Interviewer: The target is a CopG domain-containing ribbon-helix-helix protein from Alphaproteobacteria: MVSEKRLSKLQVLITETELATIDDWRFANRADSRSSAVRELIALGLKLAESSPEQADQVLTSLRKLSS

The starting minibinder is: SKPEVKKHAKLIAGRMLLTAISVGGYLLDVDESTDSKRTKRLAKKLTNKVKSKLINGLNYIADNNLSIDELDKLGRDFKKEIDSDVDKFKAQI

Where do they meet?

Designer: Binder helix 1 lies against the target's Thr21, Trp25, Leu41, Leu44 and Leu48, while helix 2 follows the target from Ser52 to Leu66. Nothing here is measured: every structure and outcome comes from a computed prediction.

Interviewer: Binder Leu58, in helix 2, packs against the target's Ser62 and Leu63. True or false: Leu58Phe would outperform the starting design.

Designer: False, the two are predicted to tie. The ring adds target Leu66, but three packing contacts disappear elsewhere, perhaps cancelling the gain. Leucine stays.

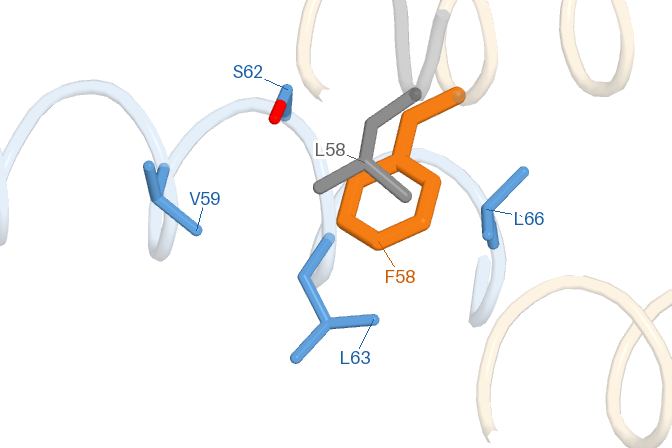
Leu58Phe beside target Val59, Ser62, Leu63 and Leu66, with the old side chain gray, the new orange and the target blue. Here and below, any dashes link polar atoms that lie close in one sampled model; the description keeps to bonds found in a majority of the models.

Interviewer: Ile55, also in helix 2, rests on the target's Gln58 and Val59. What happens to affinity with Ile55Tyr?

Designer: Predicted affinity falls sharply. No reliable bound arrangement emerges, so I can only suspect that tyrosine is too bulky there.

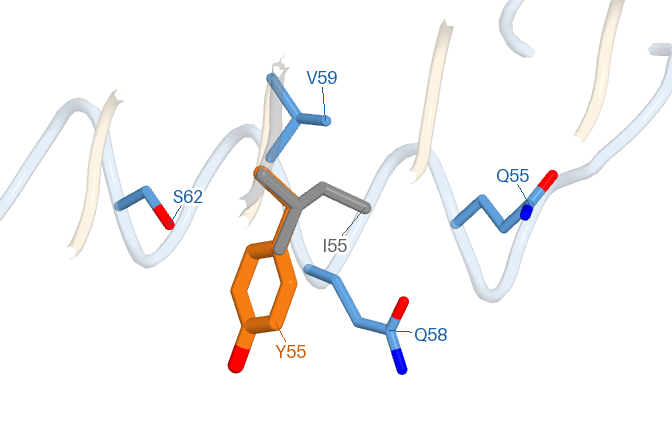
Ile55Tyr with target Gln55, Gln58, Val59 and Ser62.

Interviewer: Arg15, in helix 1, forms a salt bridge with target Asp24. Does Arg15Ser leave binding intact?

Designer: No, it impairs predicted binding. Serine just grazes target Thr21, and the binder's Leu17 and Ile21 each lose a contact. Losing the charge pair may loosen this helix.

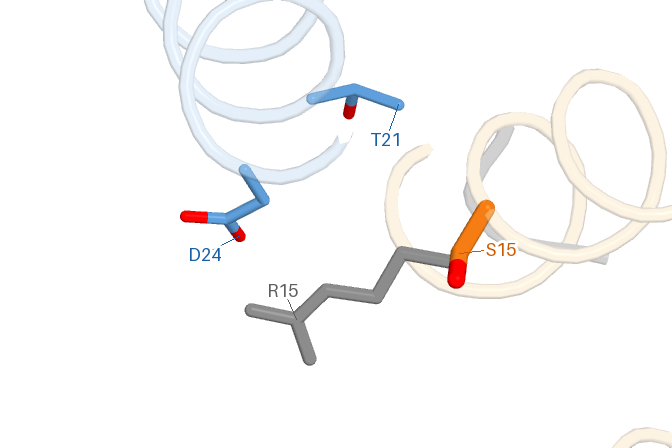
Arg15Ser with target Thr21 and Asp24.

Interviewer: Lys6 hydrogen-bonds to the backbone of target Ser68, and Leu54 packs against target Val59. True or false: Lys6Asn with Leu54Lys would beat the running best.

Designer: False, it is predicted to do far worse, and the complex cannot be modelled with confidence. A charge against greasy valine is a plausible cause, but the two changes aren't separated.

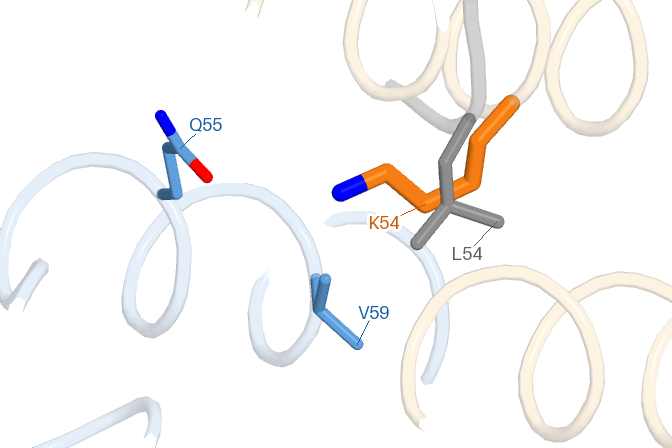
Leu54Lys with target Gln55 and Val59.

Interviewer: Ser22, in helix 1, hydrogen-bonds to target Trp25, and Ile61, in helix 2, meets target Leu66. How does affinity respond to Ser22Phe plus Ile61Val?

Designer: It drops steeply in the prediction. Valine still reaches Leu66, while phenylalanine gives up the hydrogen bond and leans on target Asn29. I suspect that lost bond, though either change could contribute.

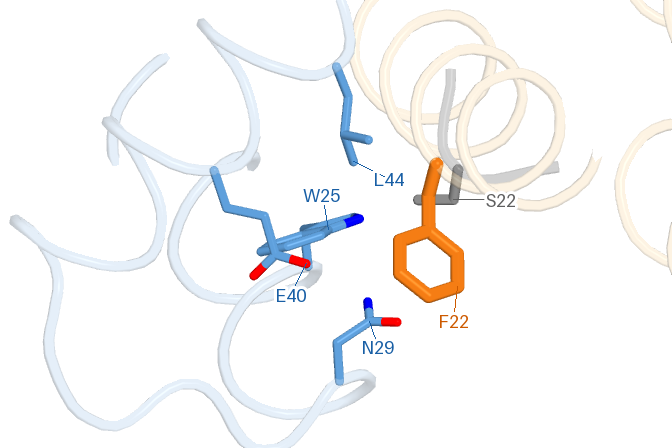
Ser22Phe with target Trp25, Asn29, Glu40 and Leu44.

Interviewer: Leu18, in helix 1, nestles among the target's Thr21, Trp25 and Leu41. Does binding survive Leu18Glu?

Designer: No, predicted binding is badly impaired. Glutamate hydrogen-bonds to Thr21 and still touches Trp25, but loses Leu41. One hydrogen bond probably cannot repay the cost of stripping water from a charge in this hydrophobic patch.

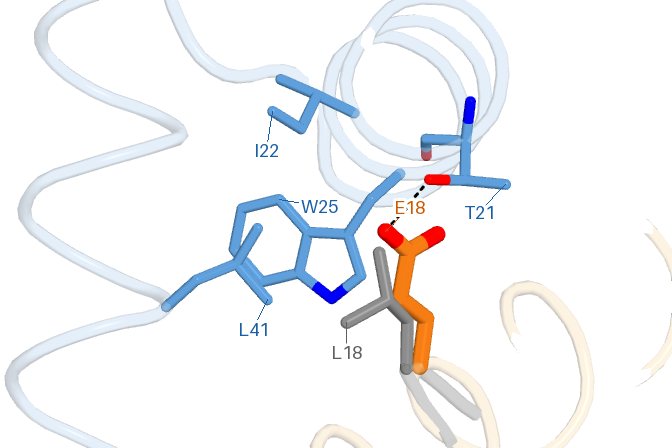
Leu18Glu with target Thr21, Ile22, Trp25 and Leu41.

Interviewer: Leu58 sits against target Ser62 and Leu63, and Asp63 forms a salt bridge with target Lys65. True or false: Leu58Val with Asp63Thr would outperform the running best.

Designer: False, it is expected to underperform. Valine keeps both partners, but neutral threonine hardly reaches Lys65. The missing salt bridge, the smaller hydrophobic side chain or both may be responsible.

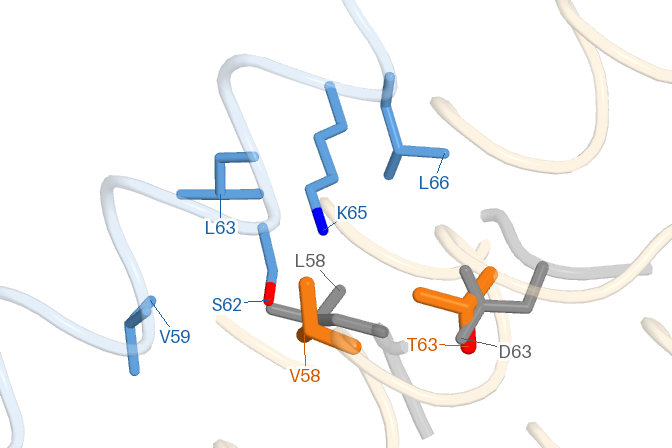
Leu58Val and Asp63Thr with target Val59, Ser62, Leu63, Lys65 and Leu66.

Interviewer: Back to Ser22 and its hydrogen bond with target Trp25. What does Ser22Thr do to affinity?

Designer: Predicted affinity rises, and this becomes the running best. Threonine keeps the same bond, so the contacts don't explain the gain. Its extra methyl might hold the hydroxyl more steadily.

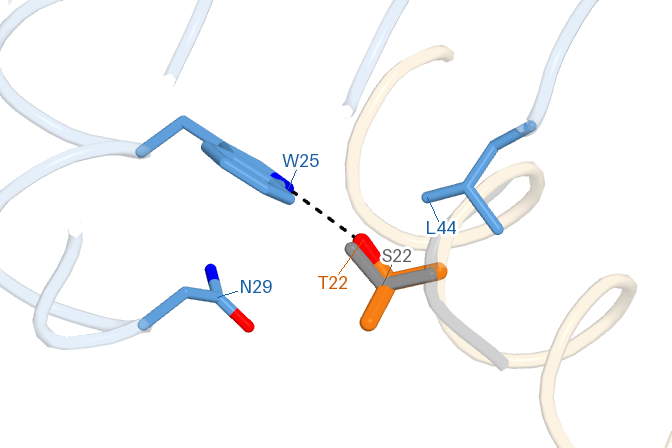
Ser22Thr with target Trp25, Asn29 and Leu44.

Interviewer: Lys6 now only brushes target Ser68, while Ala62 packs against target Lys65 and Leu66. Do Lys6Arg and Ala62Ile leave binding intact?

Designer: No, together they weaken modelled binding. Arginine stays marginal. Isoleucine adds target Ser62, but the salt bridge from binder Asp63 to Lys65 disappears. Crowding could explain that, although neither change is isolated.

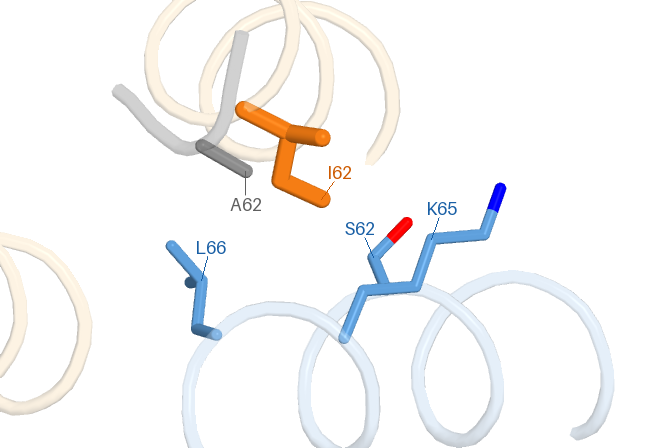
Ala62Ile with target Ser62, Lys65 and Leu66.

Interviewer: Thr22 now holds the hydrogen bond to target Trp25. True or false: Thr22Asp would beat the running best.

Designer: False, it is predicted to fall far short. Aspartate loses the bond and only skims target Trp25 and Asn29. Across the four residues seen here, a small, neutral side chain with a hydroxyl seems to fit best.

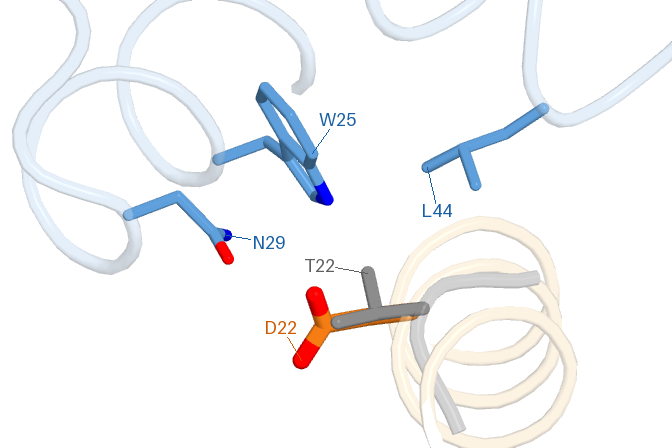
Thr22Asp with target Trp25, Asn29 and Leu44.

Interviewer: Ile21, in helix 1, lies on the target's Leu44 and Leu48. What happens to affinity with Ile21Phe?

Designer: It holds about steady in the prediction, so isoleucine stays. The ring keeps both leucines and adds target Gly45, while binder Leu17 loses target Leu63. There seems to be room for bulk, but little reward.

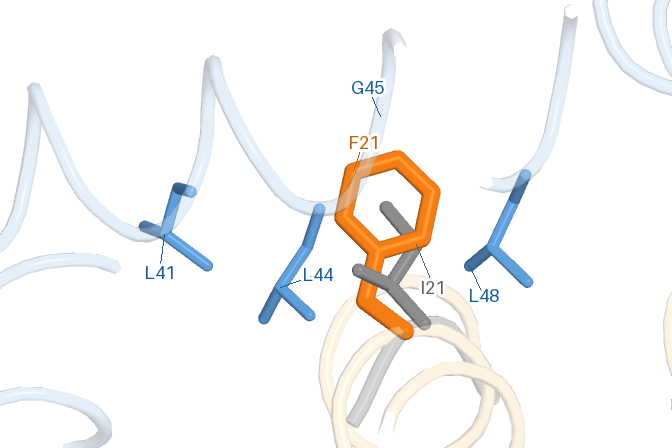
Ile21Phe with target Leu41, Leu44, Gly45 and Leu48.

Interviewer: Lys51, in helix 2, hydrogen-bonds to target Ser52 and packs against it and Gln55. Does Lys51Tyr leave binding intact?

Designer: Yes, and it improves predicted binding, so it joins Ser22Thr in the running best. Tyrosine loses the hydrogen bond but keeps both packing partners and reaches target Val59. Its broad ring probably covers this partly hydrophobic surface better.

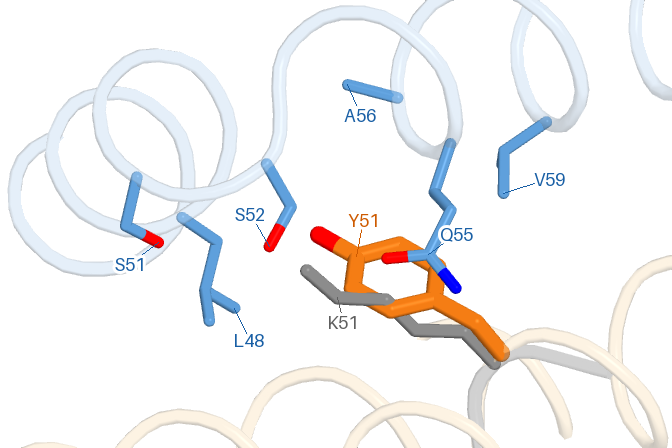
Lys51Tyr with target Leu48, Ser51, Ser52, Gln55, Ala56 and Val59.

Interviewer: Lys7, early in helix 1, makes a salt bridge with target Glu16. True or false: Lys7Gln would outperform the running best.

Designer: False, the prediction is roughly a tie, and lysine stays. Glutamine drops the bridge and just brushes target Thr17. At the rim, water probably competes well enough that the pair is worth little.

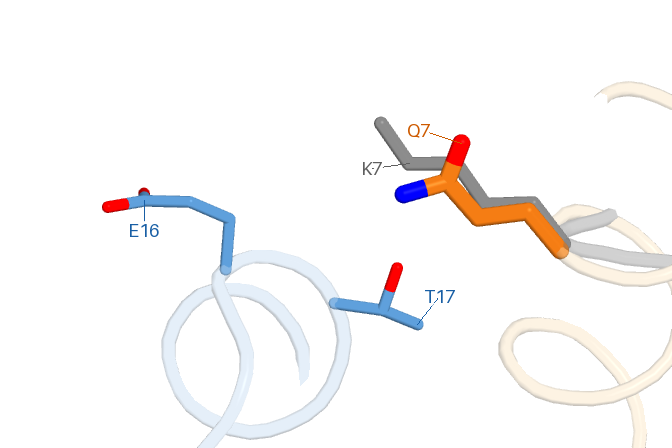
Lys7Gln with target Glu16 and Thr17.

Interviewer: In helix 1, Leu11 packs against target Thr17, and Gly24 scarcely meets target Leu48. Where does affinity go with Leu11Ala plus Gly24Leu?

Designer: Predicted affinity rises, and both are carried forward. Alanine only grazes target Thr17 and Thr21, while the new leucine packs against Leu48. Filling that gap and replacing a flexible glycine in a helix could both help, but the credit belongs to the pair. Binder Arg15 also loses its bridge to target Asp24, so that bridge looks dispensable in this design.

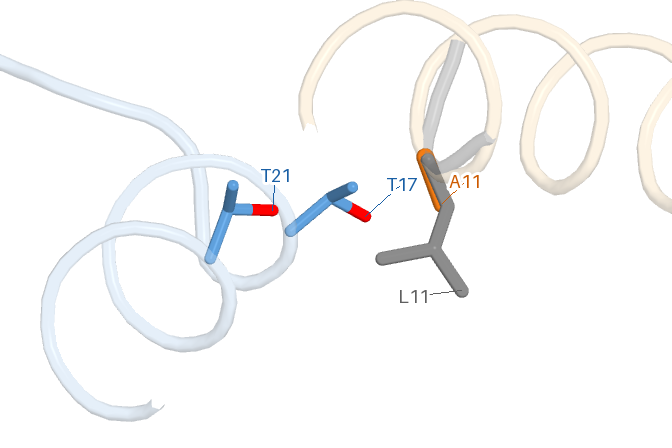
Leu11Ala with target Thr17 and Thr21.

Interviewer: Tyr51 covers target Ser52, Gln55 and Val59, and Asn59 hydrogen-bonds to target Ser62 and Lys65. Does binding survive Tyr51Leu with Asn59Lys?

Designer: No, it suffers heavily in the prediction. Leucine keeps only Gln55, lysine makes neither hydrogen bond, and several other contacts go. Reduced coverage and a positive charge near Lys65 may both hurt.

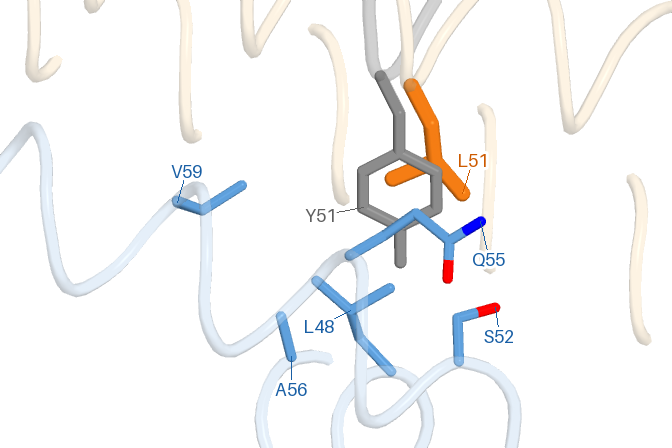
Tyr51Leu with target Leu48, Ser52, Gln55, Ala56 and Val59.

Interviewer: Asp29, in helix 1, forms a salt bridge with target Lys47. True or false: Asp29Glu would beat the running best.

Designer: False, they are predicted to be about level, so aspartate stays. Glutamate finds no lasting contact. Binder Glu32 also pairs with Lys47, which may cushion the loss.

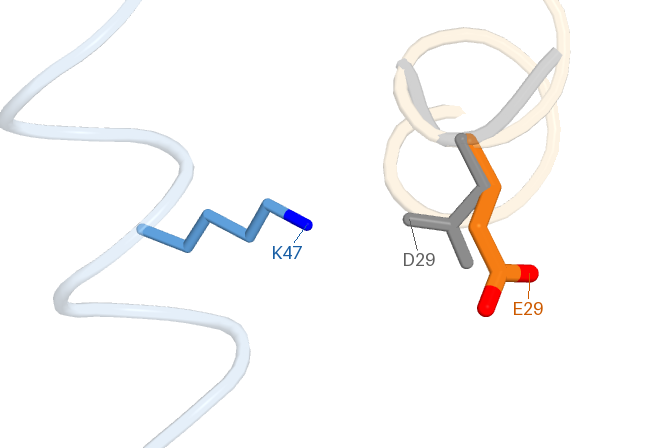
Asp29Glu with target Lys47.

Interviewer: Which design comes out best overall?

Designer: The one carrying Leu11Ala, Ser22Thr, Gly24Leu and Lys51Tyr. It is predicted to bind far better than the start, with a confidently modelled interface: SKPEVKKHAKAIAGRMLLTAITVLGYLLDVDESTDSKRTKRLAKKLTNKVYSKLINGLNYIADNNLSIDELDKLGRDFKKEIDSDVDKFKAQI

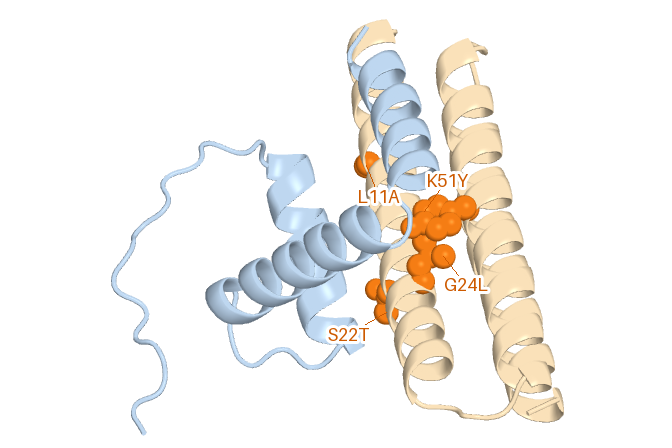
The whole final complex, with the target pale blue, the binder pale orange and side chains that differ from the start as orange spheres.

Interviewer: What does this target want from a binder?

Designer: On helix 1, the predictions favor leucine at 18 against the target's Thr21, Trp25 and Leu41, and threonine at 22 to hydrogen-bond with Trp25. They favor hydrophobic cover for target Leu48 from binder positions 21 and 24, though Leu24 only appears alongside Ala11.

On helix 2, they favor tyrosine at 51 and isoleucine at 55 around target Val59, with leucine or phenylalanine at 58 against target Leu63. Keeping the binder's Leu54, Asn59, Ala62 and Asp63 also looks prudent, though that evidence comes from paired changes.

The salt bridges from binder positions 7 and 29 each look expendable. What the predictions disfavor is an acid at 18 or 22, serine in place of Arg15, tyrosine at 55 and, less certainly, lysine at 54 or 59 and extra bulk at 22 or 62.